Tuning a nanobody against a GSKIP domain protein from Pichia

The starting design is a 126-residue nanobody that sits against a largely helical surface of a GSKIP domain-containing protein from Pichia, using all three CDR loops and part of its framework.

Target sequence: MSEVFCLKEYQFIVDNYTKLKYLEPLITKIELVKSDHSSSHLKVTWIEQVSERVFVDHEGWYVNPSEKYPTFEALAMKRSGGYHVKWGEALTERLNELDQLESD

Starting nanobody: QVQLQESGGGLVAAGGSLRLSCAASGNTFGISLMGWYRQAPGKERELVASIANFDTTRYADSVKGRFTISRDNAKNTVYLAMASLKPEDTAVYYCAALKVPILTSRHPGTEATAYWGQGTQVTVSS

A model of the two together, with the target as the first chain:
Amino acid sequence: MSEVFCLKEYQFIVDNYTKLKYLEPLITKIELVKSDHSSSHLKVTWIEQVSERVFVDHEGWYVNPSEKYPTFEALAMKRSGGYHVKWGEALTERLNELDQLESD
Amino acid sequence: QVQLQESGGGLVAAGGSLRLSCAASGNTFGISLMGWYRQAPGKERELVASIANFDTTRYADSVKGRFTISRDNAKNTVYLAMASLKPEDTAVYYCAALKVPILTSRHPGTEATAYWGQGTQVTVSS
Repeated sequence: MSEVFCLKEYQFIVDNYTKLKYLEPLITKIELVKSDHSSSHLKVTWIEQVSERVFVDHEGWYVNPSEKYPTFEALAMKRSGGYHVKWGEALTERLNELDQLESD
Repeated sequence: QVQLQESGGGLVAAGGSLRLSCAASGNTFGISLMGWYRQAPGKERELVASIANFDTTRYADSVKGRFTISRDNAKNTVYLAMASLKPEDTAVYYCAALKVPILTSRHPGTEATAYWGQGTQVTVSS
């Protein structure tokens, strides 16, 4: 609800999509847009090369406030068919990484 | 705290079929991916098929068109239907599951965790 809460959530998403290798192919670009005059948001460029303004509040993540999703991932699945298609590949890569680290 | 139990392995003639099952028990909430890997003697463990939350599936090229992965969420069970089996499919088949944290600063999850079954032998005779 507070601006501090929203900024923390936005920054957490940016940090993870910047740092975690398995998430990197899912989204072309993601930026935190801070504003003194309006609500801060994420500017997300999907792999379809379409950019959208993404918001969060206590009810969830949204592009349209009439349709909110409980997680950023759930919103992304709805907004980007390419994200949906690549999601299984991303999780499989993460499992392969963990297999390599946890082999006896 | 997830336990995976494979079943359905065995000896089968080339051209035959088998159906593997993997039942998950314990703390199964939040499993994001389940799948099958296999390891033949002297080879690296390799992906065979996987099924993610949101129902995305993936197959190794060597099994496409012959193997089908499916899931019964009510039973926390994943299946691998294997048809047109070849001697090259001979391996120990392992069930795997992955939990990934939900990306939120309010409830930061633990790091992603992988779980593995003990394996079931599939032997395809020529």

The binder's CDR2 lies along the target's helical stretch from His84 to Thr92. Binder Leu33, Leu98 and Val100 gather around target Leu91, while the framework meets target Leu95, Asn96 and Asp99. CDR3 residues 103 to 106 reach a second patch, around target Phe5, Glu9 and Phe12. All structures and binding effects here are predictions, and none has been measured.

In trial 1, Ser32Asp/Thr56Ile/Ser105Thr leaves the nanobody a weaker predicted binder than the start. Ile56 trades target Gly88 for His84 and Trp87. Thr105 gives up serine's hydrogen bonds to target Glu9 and only grazes Phe12, and binder Leu103 loses some packing too. The loosened CDR3 is a plausible cause, though the three swaps cannot be separated.

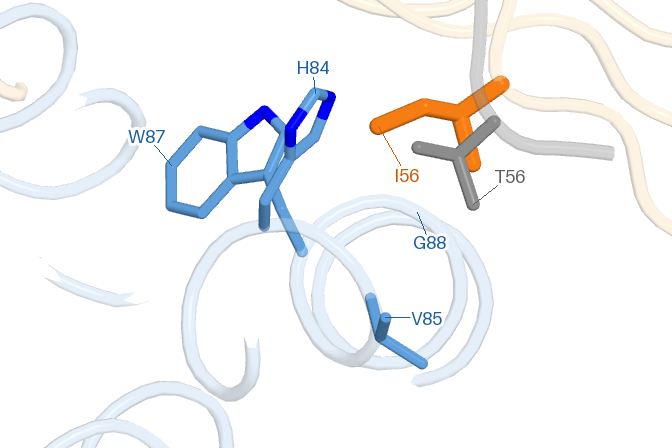
Thr56Ile beside target His84, Trp87 and Gly88, with the old side chain gray, the new one orange and the target's residues blue. Each close-up shows one of several predicted models, with close polar atoms joined by dashes; the text goes by what most predictions agree on, which may be fewer bonds.

Bearing Thr104Glu, the binder in trial 2 is expected to bind with about unchanged strength. Threonine's hydrogen bond to target Glu9 disappears and the glutamate finds no steady partner, while binder Phe54 picks up target Glu73. That hydrogen bond seems dispensable, but the swap is not kept.

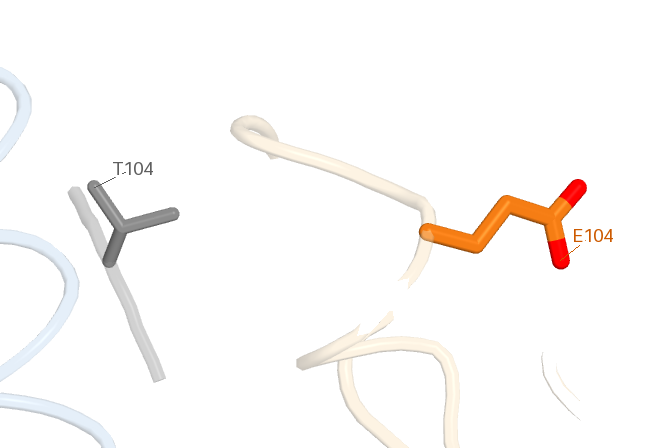
Thr104Glu, with the old binder laid onto the new pose and no target residue near enough to draw.

For trial 3's Asn53Val variant, the interface is predicted to bind worse. This CDR2 asparagine hydrogen-bonds to target Trp87, whereas valine has no polar group and makes no lasting contact. Binder Leu103 also slips off target Phe12. The site appears to value a polar partner for the tryptophan.

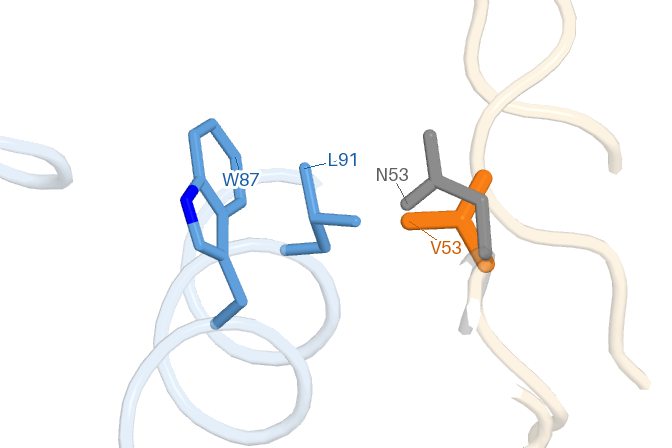
Asn53Val beside target Trp87 and Leu91.

In trial 4, the computed binding outlook for Ser50Glu/Phe54Met/Thr113Met is strongly negative. Originally, Ser50 hydrogen-bonds to target Thr92, Phe54 rests on target Met77, and Thr113 brushes target Leu98. The variant cannot be placed reliably, so a glutamate crowding the serine's spot is only a guess at the cause.

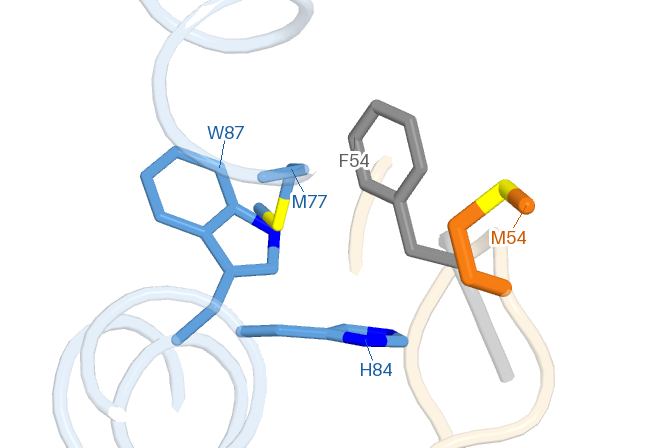
Phe54Met, laid onto the earlier design's pose, beside target Met77, His84 and Trp87.

As a variant of the starting design, Thr104Ser in trial 5 is modelled as an about equally effective binder. Serine keeps the hydroxyl and its hydrogen bond to target Glu9, suggesting that threonine's methyl group adds little. The swap is not carried forward.

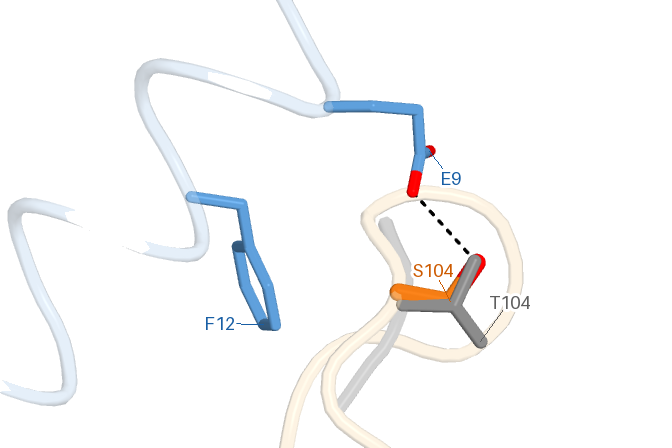
Thr104Ser beside target Glu9 and Phe12.

In trial 6, Ala52Met/Thr113Trp leaves a far weaker predicted binder. Ala52 in CDR2 lightly touches target Trp87, Gly88 and Leu91, and Thr113 in CDR3 is barely in reach of target Leu98. Both replacements are much larger and may not fit, but there is no trustworthy pose to confirm this.

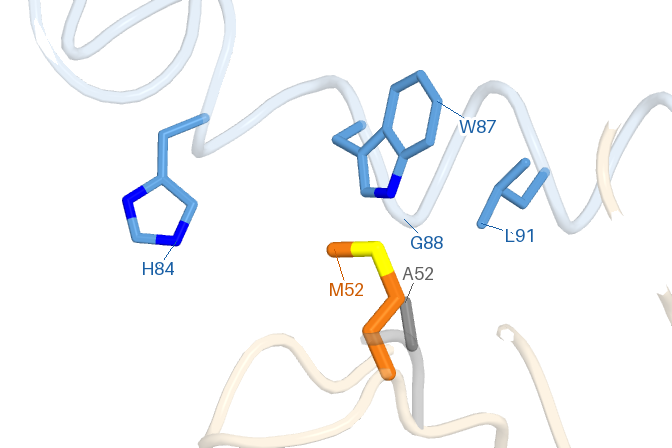
Ala52Met, laid onto the earlier design's pose, beside target Trp87, Gly88 and Leu91.

Bearing Ser50Gly/Leu98Phe, the binder in trial 7 is expected to bind far less strongly. Glycine removes the hydroxyl that bonds to target Thr92, and phenylalanine puts a rigid ring where leucine nestles among target Leu91, Arg94 and Leu95. Either could hurt, and the variant's placement is too uncertain to tell.

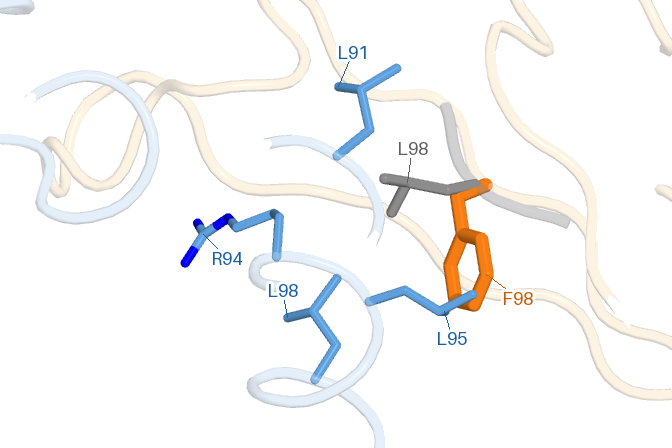
Binder Leu98Phe, laid onto the earlier design's pose, beside target Leu91, Arg94, Leu95 and Leu98.

For trial 8's Arg58Phe/Leu103Phe variant, the interface is predicted to bind about the same. Position 58 shifts from target Glu89 to Thr92. Position 103 leaves target Phe12, Ile13, Asn16, Tyr17 and Glu73 for Trp87, and framework contacts rearrange as well. Gains may offset losses, and the start remains the best design so far.

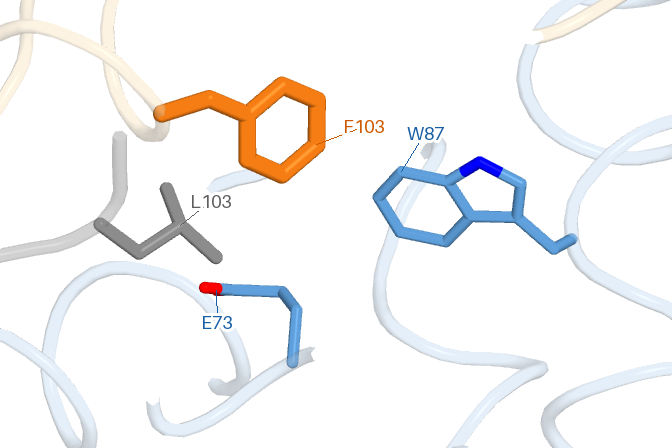
Leu103Phe beside target Glu73 and Trp87, with the old binder laid onto the new pose.

In trial 9, Thr56Gln leaves the nanobody a stronger predicted binder. Threonine in this CDR2 position rests only on target Gly88. Glutamine keeps that contact, lies against target His84 and Trp87, and hydrogen-bonds to the His84 backbone. Isoleucine reaches the same two rings in trial 1 but cannot make that bond, so length combined with a polar tip probably helps. The swap is kept.

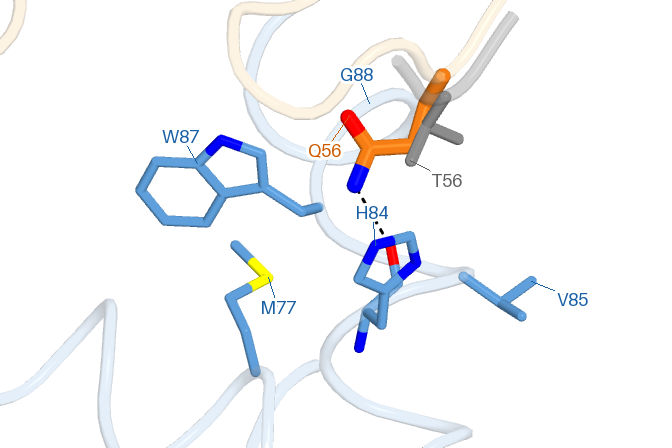
Thr56Gln beside target His84, Trp87 and Gly88.

In trial 10, the computed binding outlook for adding Ala96Arg/Ser105Ile is positive. At the base of CDR3, alanine hardly reaches target Leu95, while arginine lies against it and forms a salt bridge with target Asp99. Ile105 loses serine's side-chain bond to target Glu9 but keeps the backbone bond, and packs against target Phe5, Lys8, Glu9 and Phe12. Together, charge pairing and nonpolar packing seem to outweigh contacts lost by binder Leu33 and Tyr37. Both swaps go forward.

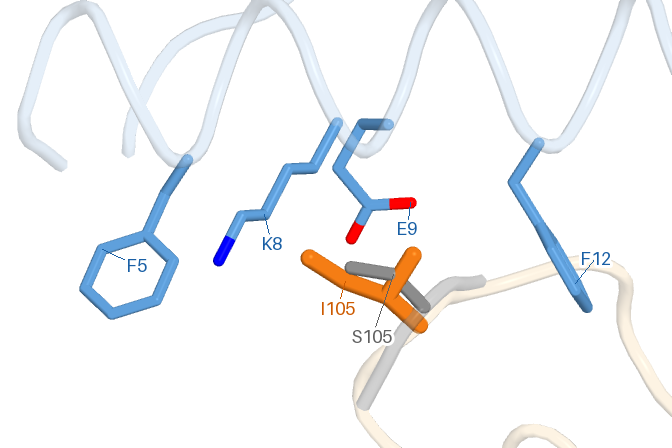
Ser105Ile beside target Phe5, Lys8, Glu9 and Phe12.

As a variant of the best design so far, Arg58Ile/Leu103Asn/Ala112Ile in trial 11 is modelled as a far weaker binder. Ile58 meets target Glu89 and Thr92, where arginine now only skims Thr92, and position 112 stays on target Arg94. Asn103 leaves target Tyr17 but hydrogen-bonds to Asn16, Trp61, Phe72 and Glu73, while binder Ser32, Thr104 and Ile105 give up contacts. The contacts alone do not explain so large a drop, though burying a polar amide may cost more than its bonds repay.

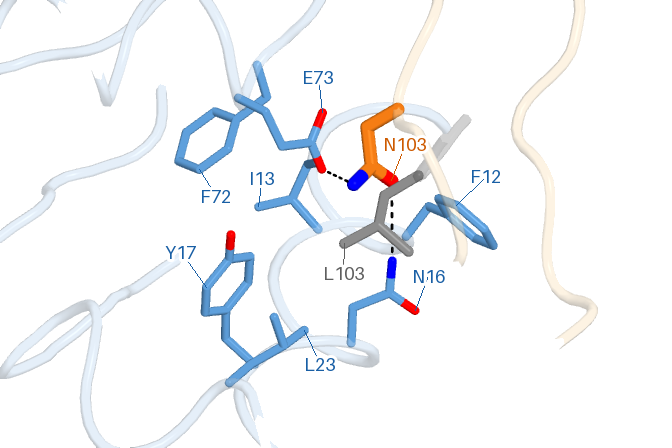
Leu103Asn among target Phe12, Ile13, Asn16, Tyr17, Phe72 and Glu73.

In trial 12, Phe54Tyr/Arg58Gln/Ile105Val leaves a stronger predicted binder. Tyr54 retains target Met77 and Trp87 but not Ala74, and Val105 keeps all of isoleucine's contacts. The clearest change is at Gln58, which replaces a glancing touch with hydrogen bonds to target Thr92 and the Gly88 backbone, plus packing on Glu89. An amide seems well suited to this helix face, although no variant isolates it. All three swaps are kept.

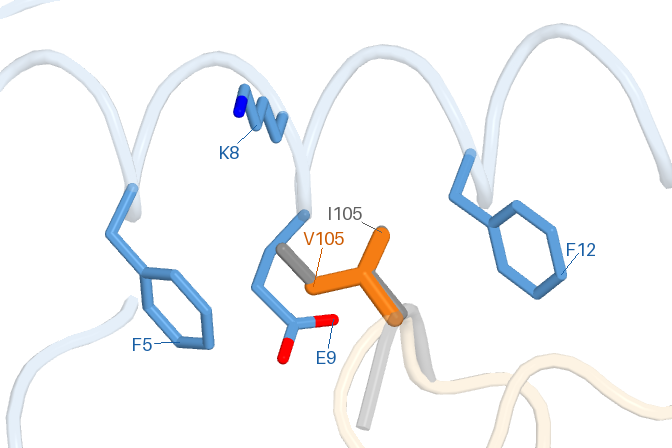
Ile105Val beside target Phe5, Lys8, Glu9 and Phe12.

Bearing Gln56Leu/Gln58Lys/Val105Ser, the binder in trial 13 is expected to bind far less strongly. Leu56 still touches target His84 and Trp87 but cannot bond to the backbone, and Lys58 holds none of glutamine's contacts. Ser105 regains a side-chain bond to target Glu9 while letting go of Phe5 and Lys8. The loss of both amides and of nonpolar packing probably adds up.

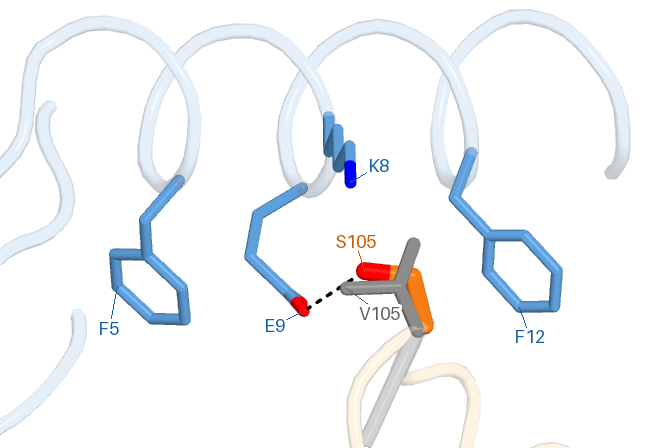
Val105Ser beside target Phe5, Lys8, Glu9 and Phe12.

For trial 14's Arg106Trp variant, the interface is predicted to bind far worse. Arginine lies on target Phe5, whereas tryptophan settles against target Tyr22, Leu23, Ala90 and Leu91. Despite some gains elsewhere, binder Gln58, Val100 and Ile102 lose their packing on target Glu89, Leu91 and Thr71, respectively. The large ring may pull CDR3 out of a better arrangement.

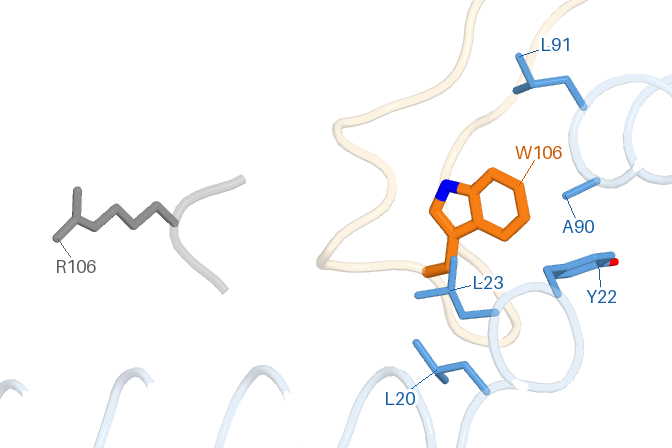
Arg106Trp beside target Tyr22, Leu23, Ala90 and Leu91, with the old binder laid onto the new pose.

In trial 15, the computed binding outlook for Arg96Ile/Leu103Ser/Arg106Leu is strongly negative. Ile96 keeps target Leu95 but forfeits the salt bridge to Asp99. The small Ser103 no longer reaches target Asn16 or Tyr17, and Leu106 comes away from target Phe5. Binder Tyr37, Arg45 and Ser50 recover polar contacts, apparently too little to make up for the thinner CDR3 interface.

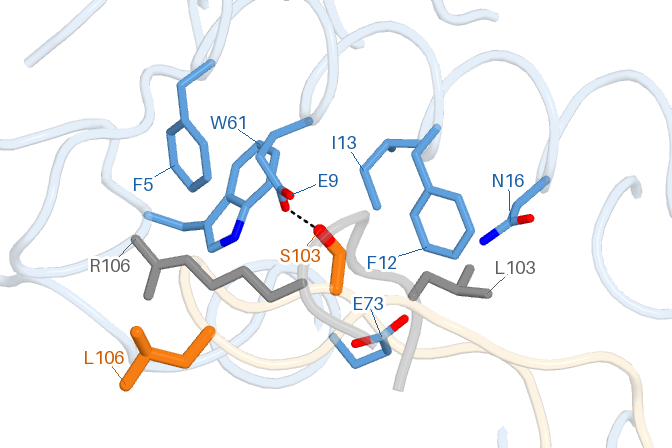
Leu103Ser and Arg106Leu beside target Phe5, Phe12, Ile13 and Asn16.

As a variant of the best design so far, Leu33Arg/Thr110Val in trial 16 is modelled as a far weaker binder. Before the swaps, Leu33 in CDR1 sits on target Leu91 and Thr110 in CDR3 on target Phe12. No dependable pose emerges afterward. A charge beside the target's leucines is the likelier culprit, but that remains an inference.

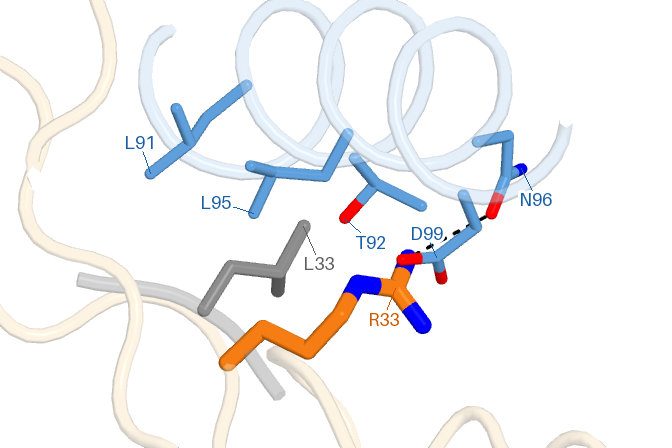
Leu33Arg beside target Leu91, Thr92 and Leu95.

In trial 17, Ser50Leu/Ala52Val leaves a far weaker predicted binder. The two small CDR2 residues only skim the helix, while Leu50 presses on target Leu95 and Val52 on target Gly88 and Leu91. However, binder Tyr54 loses target Met77 and Trp87, and binder Ser32 loses target Leu91. The added bulk may prop neighboring residues away from the surface.

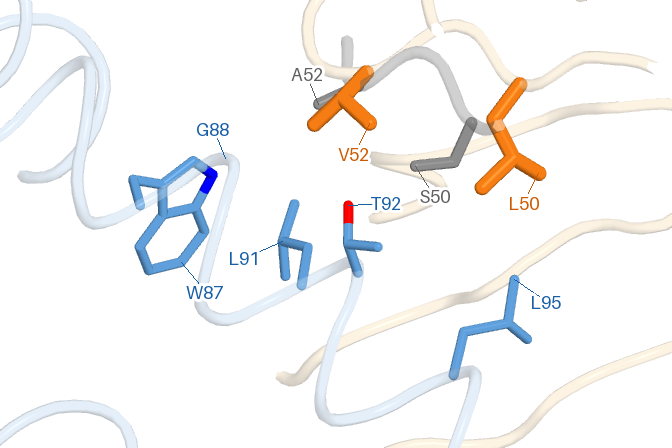
Ala52Val and Ser50Leu beside target Gly88, Leu91, Thr92 and Leu95.

Bearing Ser32Asp/Leu33Gly, the binder in trial 18 is expected to bind far less strongly. Both original CDR1 residues lean on target Leu91. Adding a charge and removing a leucine plausibly spoils that nonpolar contact, though the variant's pose is too uncertain to show it.

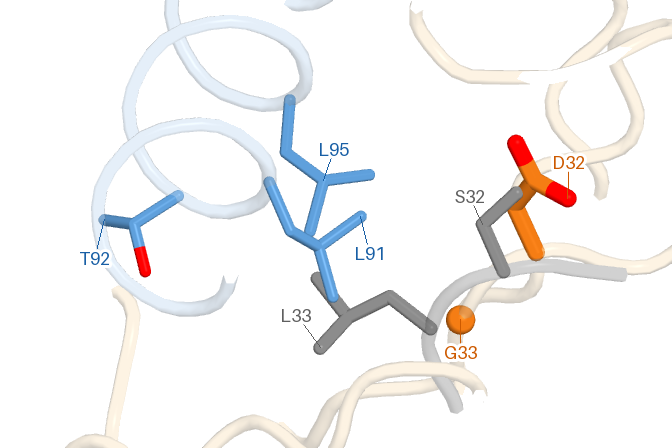
Leu33Gly and Ser32Asp beside target Leu91, Thr92 and Leu95.

The best design overall comes from trial 12 and carries Phe54Tyr/Thr56Gln/Arg58Gln/Ala96Arg/Ser105Val relative to the start. It is predicted to bind far better than the starting nanobody, with a confidently modelled interface.

Final nanobody: QVQLQESGGGLVAAGGSLRLSCAASGNTFGISLMGWYRQAPGKERELVASIANYDQTQYADSVKGRFTISRDNAKNTVYLAMASLKPEDTAVYYCRALKVPILTVRHPGTEATAYWGQGTQVTVSS

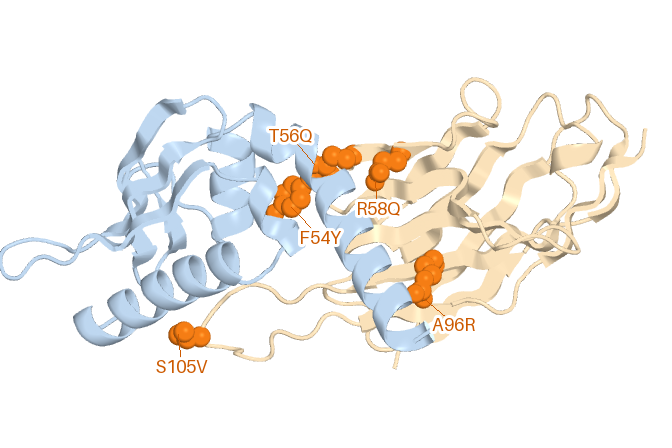
The whole final complex, with the target pale blue, the binder pale orange and the side chains that differ from the start as orange spheres.

Along the target helix from His84 to Asp99, the predictions favor a binder that covers Leu91 and Leu95 and makes polar contacts on either side. That means leucines at binder positions 33 and 98, glutamines at 56 and 58 that reach the helix backbone, Asn53 and an aromatic residue at 54 beside target Trp87, and Arg96 opposite target Asp99. Only Gln56 and Asn53 among these are supported by single swaps. At the patch around target Phe5 and Phe12, the predictions favor a sizeable nonpolar side chain at binder position 103, valine or isoleucine at 105 with its backbone bond to target Glu9, and arginine at 106, while 104 is tolerant.

They argue against bulk at binder positions 50 and 52, charge in CDR1 beside target Leu91, small polar residues at 103 and tryptophan at 106. On this target, a side chain that gains contacts can still lower predicted binding, so it is worth checking what its neighbors give up.